# A helical minibinder against a YbhB/YbcL family protein

A histidine marked the binding site, sitting on a strand near an aspartate and a phenylalanine, with proline-rich loops around it. It belonged to the target, a YbhB/YbcL family Raf kinase inhibitor-like protein from Thermoplasmatales. All structures and binding outcomes described here were computed, not measured.

Target sequence: MELRVIGISEGRRIPDKFTCSGKNHSPKIEIHDRNEEGYYFIVMNDPDAPSGLFTHWILYNVPAGIITLEENMGNKEITDEGYYQGINDFGELGYGGPCPPRGDGDHRYFIKVYRTKGAVSRKKIDAENSYAILDKMTPEAEFYAIYSRE

Starting binder: GRPPTSRELVERYREKLLRKARRERPDAEGMERLARSLAYVLSYFAEKDEEVARASDAKLAEPRRELAEILRAQ

In silico complex, binder last:
Amino acid sequence: MELRVIGISEGRRIPDKFTCSGKNHSPKIEIHDRNEEGYYFIVMNDPDAPSGLFTHWILYNVPAGIITLEENMGNKEITDEGYYQGINDFGELGYGGPCPPRGDGDHRYFIKVYRTKGAVSRKKIDAENSYAILDKMTPEAEFYAIYSRE
Amino acid sequence: GRPPTSRELVERYREKLLRKARRERPDAEGMERLARSLAYVLSYFAEKDEEVARASDAKLAEPRRELAEILRAQ
């Protein structure tokens, strides 16, 4: 599986467009996978948050294979393409961008791609639900970038 | 129903942290982590909502004091 996060270089600073300091858009994501079985379950989280792990984005029921997730997927629980979005740890549906407090230093934001055998029927899952679904699973791909605010 | 406002989401998160504090009775370091957690969420909603921004300026500077005051009001 090849995972590309368009507009962000791995291990580098996230452009403001994808953060609370700018437009707060979800980034465009491209996945190229020879294995088309099942569905992707995609989570963006910050393990450097004071809470221990803060979930910014839950996106699931994405049919596996060759896919493009367009920039700024919005806040619907089910996108026009039929993908499900969960409730992030801000309590919002969909993407909530990086927004570490000013002076808190660099935080790492990981995007992890998992595979489920079948679609997940539950709508509006939250971080706790996602941990239960992904329990003991290993991501098939991951990417990280950093962000801080002065 | 309509989606919750930024103010409502901040209040829900604050209540979650208060319940955690009452249950776990954290030491000073644990209280600092809860205060930093509140600041993390306030930082986000302050960028989205001007009323939250105005209300949270002092709270972002002193989130530990805010949590302690709320706990004492119980």
């Amino acid at each position: 599986m090849e995972l590309r996060v368009i507009g962000i270089s791995e291990g580098r600073r996230i452009p403001d467009k994808f953060t609370c300091s700018g437009k707060n858009h979800s980034p465009k994501i491209e996945i190229h996978d020879r294995n088309e079985e099942g569905y992707y379950f995609i989570v963006m989280n910050d393990p450097d948050a004071p809470s221990g792990l803060f979930t910014h984005w839950i996106l699931y029921n994405v049919p596996a294979g060759i896919i493009t997730l367009e920039e700024n997927m919005g806040n619907k629980e089910i996108t026009d393409e039929g993908y499900y979005q969960g409730i992030n740890d801000f309590g919002e549906l969909g993407y909530g961008g990086p927004c570490p407090p000013r002076g808190d230093g660099d935080h790492r934001y990981f995007i992890k791609v998992y595979r489920t055998k079948g679609a997940v029927s539950r709508k509006k899952i939250d971080a706790e639900n996602s941990y239960a679904i992904l329990d003991k699973m290993t991501p098939e791909a991951e990417f990280y970038a950093i962000y801080s605010r002065e | 129903g309509r989606p919750p406002t930024s103010r409502e989401l901040v209040e829900r998160y604050r209540e979650k942290l208060l319940r955690k504090a009452r249950r776990e009775r954290p030491d000073a370091e644990g209280m600092e982590r809860l205060a930093r957690s509140l600041a993390y969420v306030l930082s986000y909603f302050a960028e989205k909502d001007e009323e939250v921004a105005r209300a949270s300026d002092a709270k972002l500077a002193e989130p530990r004091r805010e949590l302690a005051e709320i706990l004492r009001a119980q």

The 74-residue binder met the site mainly through helix 2. Its Tyr40 hydrogen-bonded to that histidine, target His56, while its Tyr44, Phe45 and Lys48 gathered around target Glu92. Each variant was made from the parent, meaning the best design up to that point, and every replacement was in the binder.

## The rim and the surface beyond it

The first variant combined Arg36Glu in helix 2 with Glu50Pro in helix 3. Arg36 had rested against target Pro50 and formed a salt bridge with target Asp104, whereas Glu50 had no lasting contact. Predicted binding was essentially unchanged, and the starting design remained the parent. Glu36 still lay against target Pro50 but lost the bridge, and the new proline stayed off the interface. Tolerance of a charge reversal suggested that this bridge contributed little.

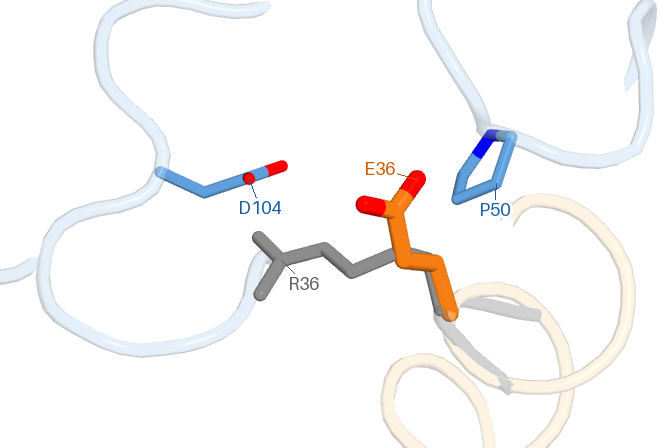
Arg36Glu beside target Pro50 and Asp104, with the old side chain in gray, the new one in orange and target residues in blue. In every panel, a dashed line is a polar contact in that particular model; the discussion ignores those that don't recur across predictions.

Pro4Leu, in the N-terminal loop, and Ala58Glu, in helix 3, replaced residues that had no consistent contact with the target. The model rated this variant about as likely to bind as the parent, and it was not kept. Neither new side chain engaged the target, which probably explained the indifference, although binder Glu47 stopped packing against target Arg149.

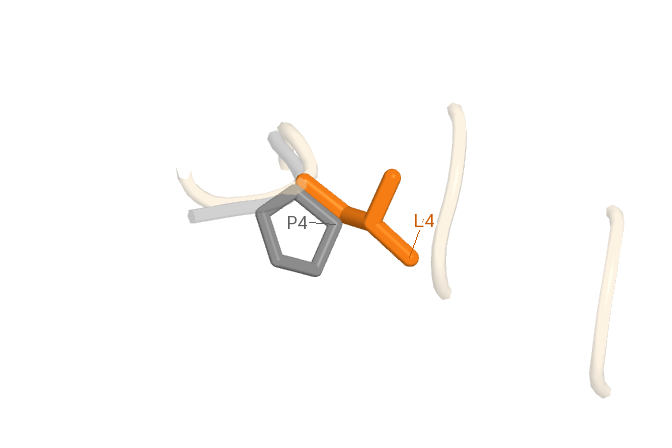
Pro4Leu, with no target residue near enough to be drawn.

## Helix 2 and the target's loops

Leu9Ala in helix 1 came with Tyr44Phe in helix 2. Leu9 had covered target Gly91 and Glu92. Tyr44 had hydrogen-bonded to target Asn24 and Glu92 while nestling among Phe90, Glu92, Gly96 and Cys99. Predicted binding was sharply reduced, and the model could not place the binder reliably. Phenylalanine lacks tyrosine's hydrogen-bonding hydroxyl, and alanine offers much less packing surface than leucine. Either loss, or both, could have been responsible.

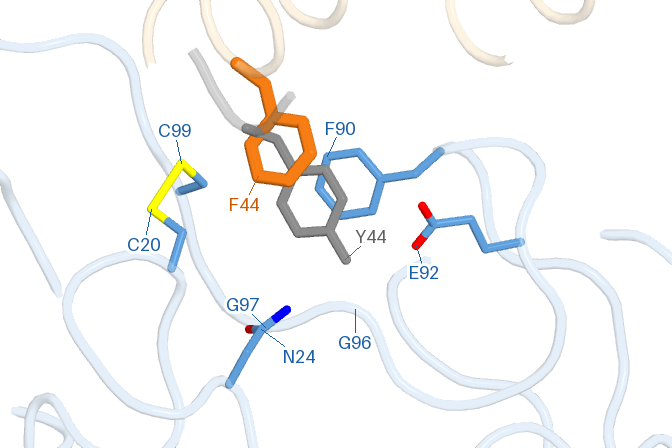
Tyr44Phe among target Cys20, Asn24, Phe90, Glu92, Gly96, Gly97 and Cys99.

Glu47Asp and Lys48Asn shortened neighbouring side chains on helix 2. Glu47 had touched target Cys20 and Arg149 and formed salt bridges with Arg102 and Arg149, while Lys48 had paired with target Glu92. This variant was far less likely to bind, by the model. Asp47 preserved its bridges, but Asn48 made no stable contact, and binder Tyr44 no longer packed against target Glu92. That cast suspicion on the loss of lysine's reach and positive charge.

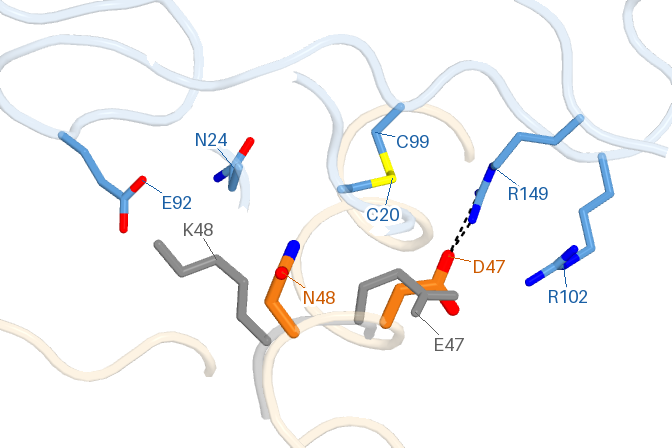
Glu47Asp and Lys48Asn with target Cys20, Asn24, Glu92, Cys99, Arg102 and Arg149.

Arg36Leu was then paired with Lys48Asn, replacing the salt-bridge partners of target Asp104 and Glu92, respectively. Predicted binding fell steeply. Leu36 kept only the packing against target Pro50, and Asn48 again found no partner. Binder Tyr40 lost contact with target Ala49, Pro50 and His107. Gains elsewhere, including a bridge from binder Lys16 to target Asp89, apparently did not compensate. Since position 36 had already tolerated glutamate, Lys48Asn was the likelier cause.

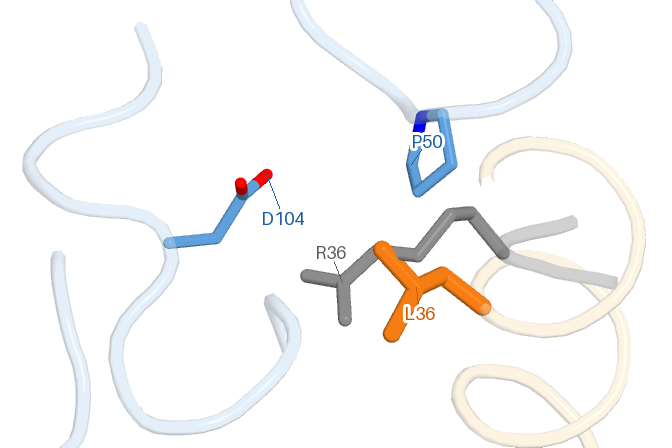
Arg36Leu beside target Pro50 and Asp104.

Arg36Gln and Lys48Ala exchanged the same partners of target Asp104 and Glu92 for an amide and a methyl group. The result was a large reduction in predicted binding. Gln36 stayed against target Pro50, Ala48 was disengaged, and binder Tyr44 lost its packing with target Glu92. Although Lys48 had not been replaced alone, the shared pattern suggested that its salt bridge mattered, perhaps by holding target Glu92 beside the tyrosine.

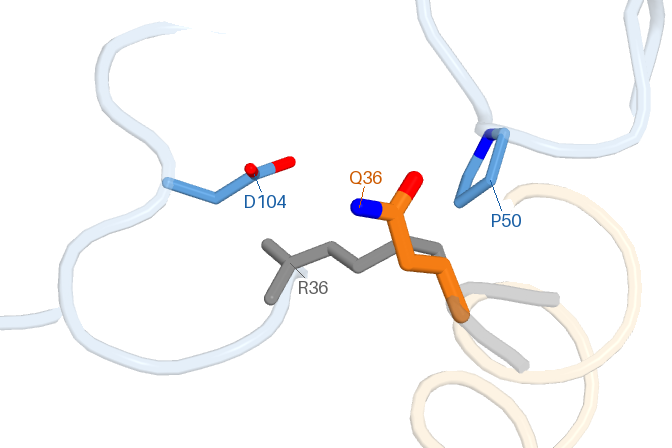
Arg36Gln beside target Pro50 and Asp104.

Tyr44Leu removed the ring that had hydrogen-bonded to target Asn24 and Glu92, and Glu47Trp put a bulky indole where a carboxylate had faced target Arg102 and Arg149. By the model, binding became much less likely. No dependable pose emerged, so new contacts could not be read. Both variants lacking Tyr44 had behaved this way, consistent with an anchoring role, though crowding by tryptophan was also possible.

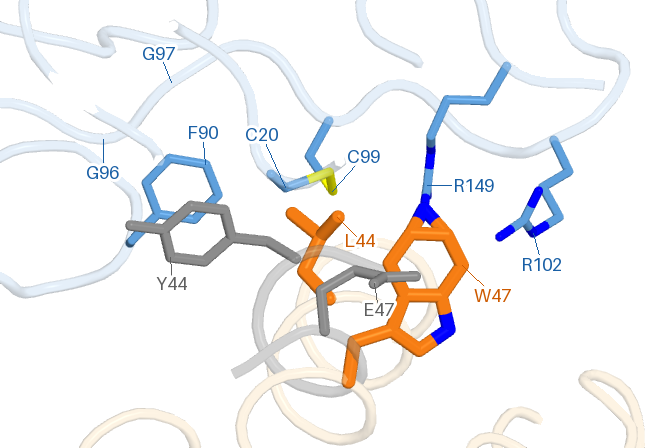
Tyr44Leu and Glu47Trp with target Cys20, Phe90, Gly96, Gly97, Cys99, Arg102 and Arg149.

The next variant carried Phe45Leu and Glu47Arg. Phe45 had lain against target Phe90 and Glu92, and Glu47 had bridged to the target's arginines. Predicted binding was greatly reduced. Leu45 only grazed target Glu92, while Arg47 lay against target Cys20 and Asn24 and hydrogen-bonded to the Cys20 backbone. Lost aromatic packing was a plausible cause, as was a positive charge introduced near the arginines.

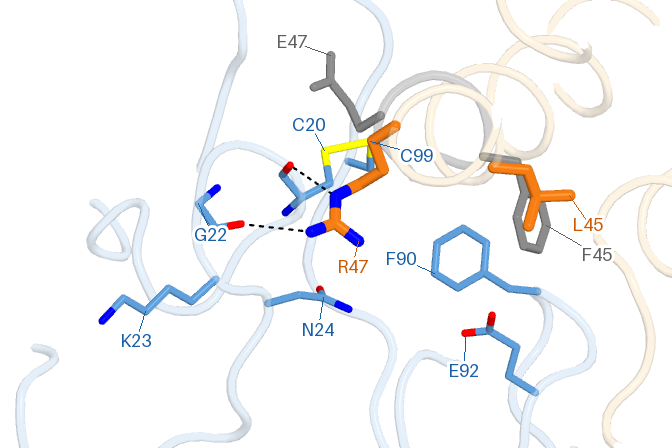
Glu47Arg and Phe45Leu with target Cys20, Gly22, Lys23, Asn24, Phe90, Glu92 and Cys99.

Phe45Leu was also tried with Glu47Leu, again replacing the ring beside target Phe90 and the acid beside target Arg102 and Arg149. This design, too, was far less likely to bind, by the model. Leu47 touched only target Cys20, and Leu45 scarcely reached target Glu92. A large drop without the charge reversal pointed toward the shared Phe45Leu, whose branched side chain seemed a poor substitute for a flat ring, although it did not isolate that replacement.

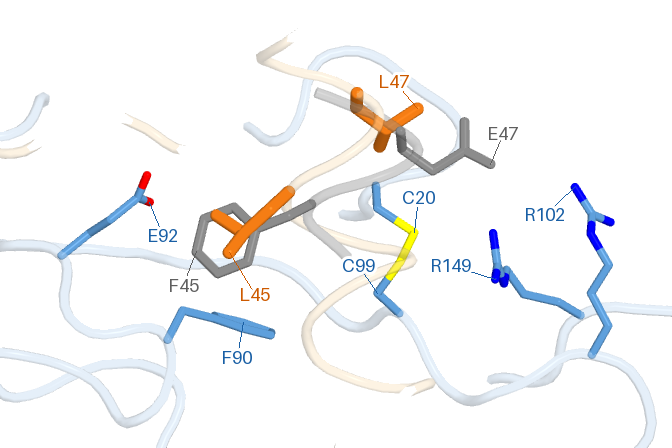
Glu47Leu and Phe45Leu with target Cys20, Phe90, Glu92, Cys99, Arg102 and Arg149.

Tyr40Trp accompanied Glu47Arg, the charge reversal beside the target's arginines. Tyr40 had hydrogen-bonded to target Asp46 and His56 in a pocket also lined by Ala49, Pro50, Phe54, Phe90 and His107. Predicted binding dropped severely, and the binder's placement became uncertain. Tryptophan may have been too broad for the pocket and unable to mimic the hydroxyl, but Arg47 could have contributed too.

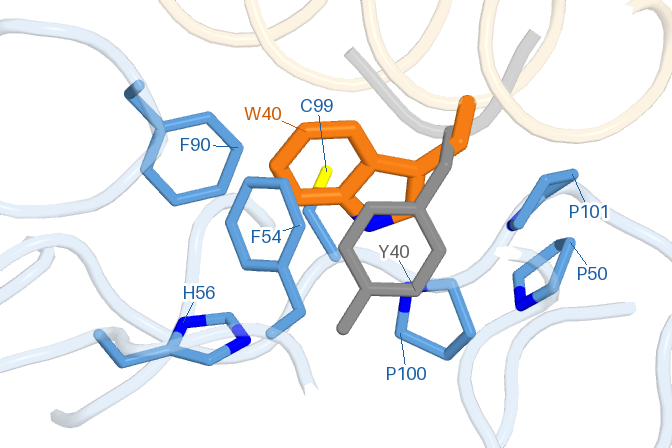
Tyr40Trp, with the variant laid onto the parent's pose, among target Pro50, Phe54, His56, Phe90, Cys99, Pro100 and Pro101.

Arg33Trp and Ser43Gln both lay in helix 2. Arg33 had only brushed target Pro50, whereas Ser43 had touched target Pro101 and hydrogen-bonded to Arg149 and the Cys99 backbone. Predicted binding was reduced. Trp33 gained a hydrogen bond to the target's Pro50 backbone and contact with Ser51. Gln43 kept serine's other partners but moved its backbone bond from target Cys99 to Arg102. The longer side chain may have fitted this loop less well, despite the added contacts at position 33.

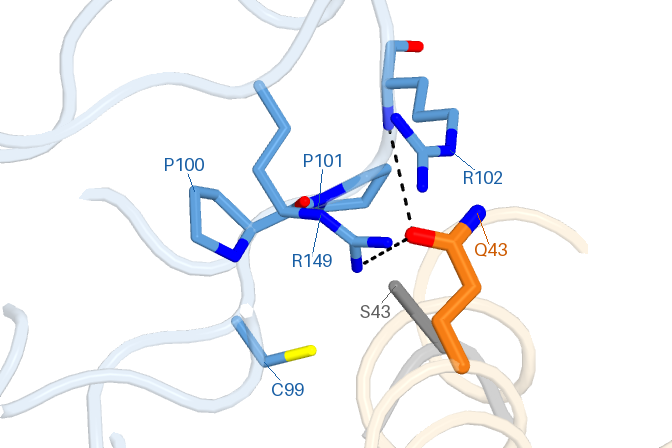
Ser43Gln beside target Cys99, Pro100, Pro101, Arg102 and Arg149.

## Helix 1 and the flanks of helix 2

With the starting design still the parent, Arg7Ser and Glu15Arg changed helix 1 residues that had no persistent target contact. Predicted binding improved, and this variant became the parent, carrying both replacements forward. Neither Ser7 nor Arg15 engaged the target, so the contacts did not explain the gain.

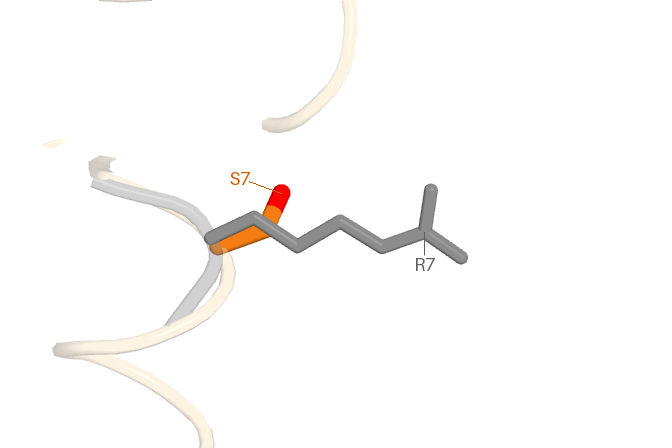
Arg7Ser, with no target residue close enough to be drawn.

Ala39Glu and Val41Ile enlarged the residues on either side of binder Tyr40. Ala39 had hardly reached target Pro101, and Val41 had sat against target Phe54 and Phe90. The variant was less likely to bind, by the model. Glu39 now packed against the proline and Ile41 retained both phenylalanines, but binder Tyr13 lost contact with target Phe54. Isoleucine may have crowded that tyrosine, or the carboxylate may have been poorly solvated beside proline.

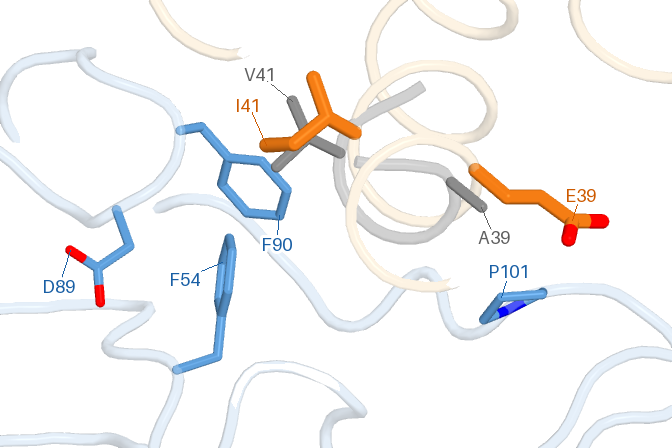
Val41Ile and Ala39Glu with target Phe54, Asp89, Phe90 and Pro101.

Ser43His replaced the hydrogen-bond partner of target Cys99 and Arg149, together with Glu50Pro at a position off the interface. Predicted binding declined. His43 still touched target Pro101 but made neither hydrogen bond, and binder Tyr40 lost contact with target His107. The new proline made no lasting contact and had been tolerated earlier, so losing the small hydroxyl side chain seemed the better explanation.

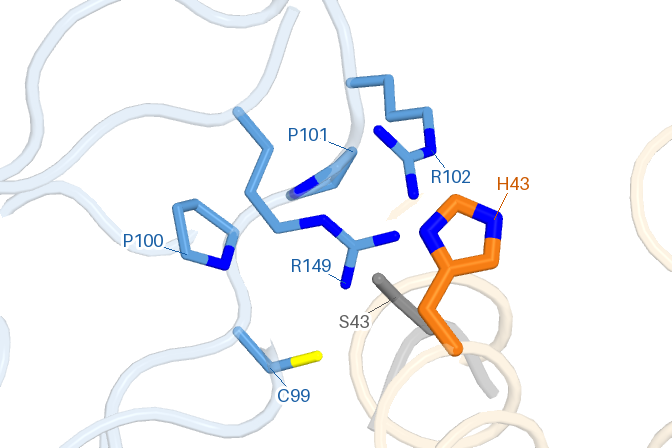
Ser43His beside target Cys99, Pro100, Pro101, Arg102 and Arg149.

Gly1Gln changed the N-terminal residue, which had no regular target partner, and Glu47Ala trimmed the side chain that had touched target Cys20 and bridged to Arg102 and Arg149. By the model, this variant was more likely to bind, and both replacements passed into the new parent. Gln1 remained off the interface, and Ala47 kept only the contact with target Cys20.

The salt bridges were evidently dispensable here, strengthening the suspicion that earlier losses involving position 47 owed much to the accompanying replacements. Alanine favours helices and carries no charge to desolvate, which may have helped, but the gain could not be assigned to it alone.

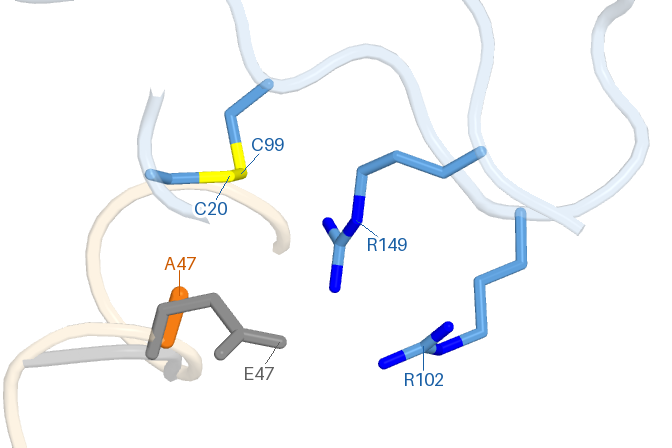
Glu47Ala with target Cys20, Cys99, Arg102 and Arg149.

## Around target Pro50 and Phe54

Tyr13Asn in helix 1 was combined with Arg33Ala in helix 2. Tyr13 had leaned on target Phe54, while Arg33 had skimmed target Pro50. Predicted binding was reduced relative to the new parent. Asn13 hydrogen-bonded to the backbone of target Phe90 instead, and the contact at position 33 stayed marginal. The new polar bond probably did not repay the loss of ring-to-ring packing.

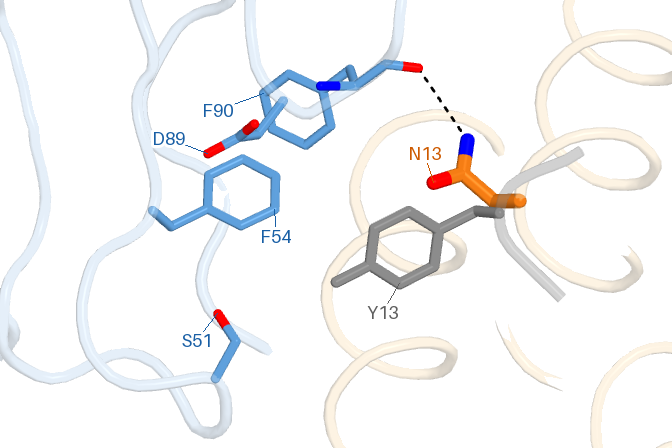
Tyr13Asn with target Ser51, Phe54, Asp89 and Phe90.

Arg36Gly removed a side chain resting on target Pro50, and Tyr40His shortened the one bonded to target Asp46 and His56. The model judged the variant less likely to bind, so the parent stood. Gly36 made only glancing contact. His40 touched target Phe54 and Pro101 and hydrogen-bonded to the Cys99 backbone, while binder Ser43 lost its hold on Cys99 and Pro101. Histidine was probably too short to reach tyrosine's polar partners, and glycine may have loosened the helix.

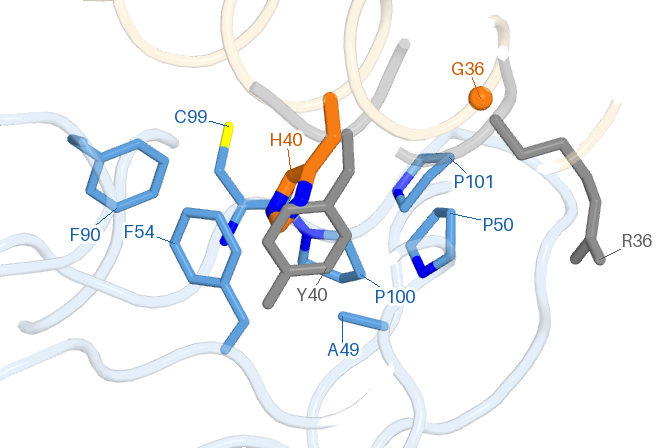
Tyr40His and Arg36Gly with target Ala49, Pro50, Phe54, Phe90, Cys99, Pro100 and Pro101.

## The interface as a whole

The best design carried Gly1Gln, Arg7Ser, Glu15Arg and Glu47Ala. Its predicted binding was improved over the start, and its interface was modelled with confidence.

Final binder: QRPPTSSELVERYRRKLLRKARRERPDAEGMERLARSLAYVLSYFAAKDEEVARASDAKLAEPRRELAEILRAQ

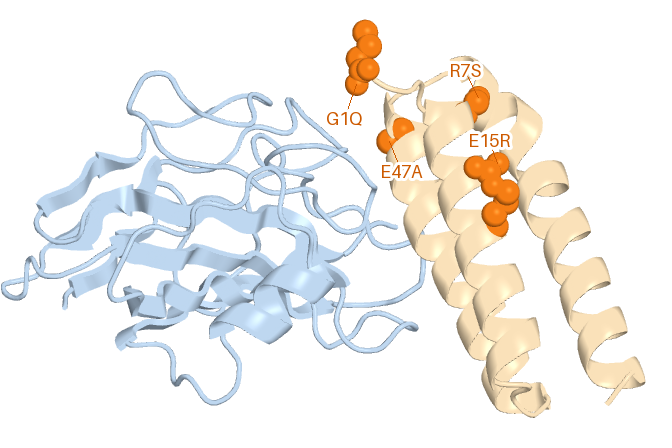
The final complex, with the target in pale blue, the binder in pale orange and side chains that differ from the start as orange spheres.

The predictions favoured a binder built around the aromatic face of helix 2, though paired replacements left each residue's role an inference. Position 40 suited a tyrosine, long enough to hydrogen-bond to target Asp46 and His56, and position 44 another, bonding to target Asn24 and Glu92. Beside them, the model preferred a phenylalanine at 45 against target Phe90, a long positive side chain at 48 for target Glu92, and a small serine at 43 against the target's Cys99 backbone. Binder Leu9, Tyr13 and Val41 supplied the surrounding packing.

Not every salt bridge was needed: those from binder positions 36 and 47 were absent from the best design, and alanine sufficed at 47. The predictions argued against resizing the interface rings or removing their hydroxyls, shortening and neutralising Lys48, and adding bulk at 43 or at 39 and 41 together.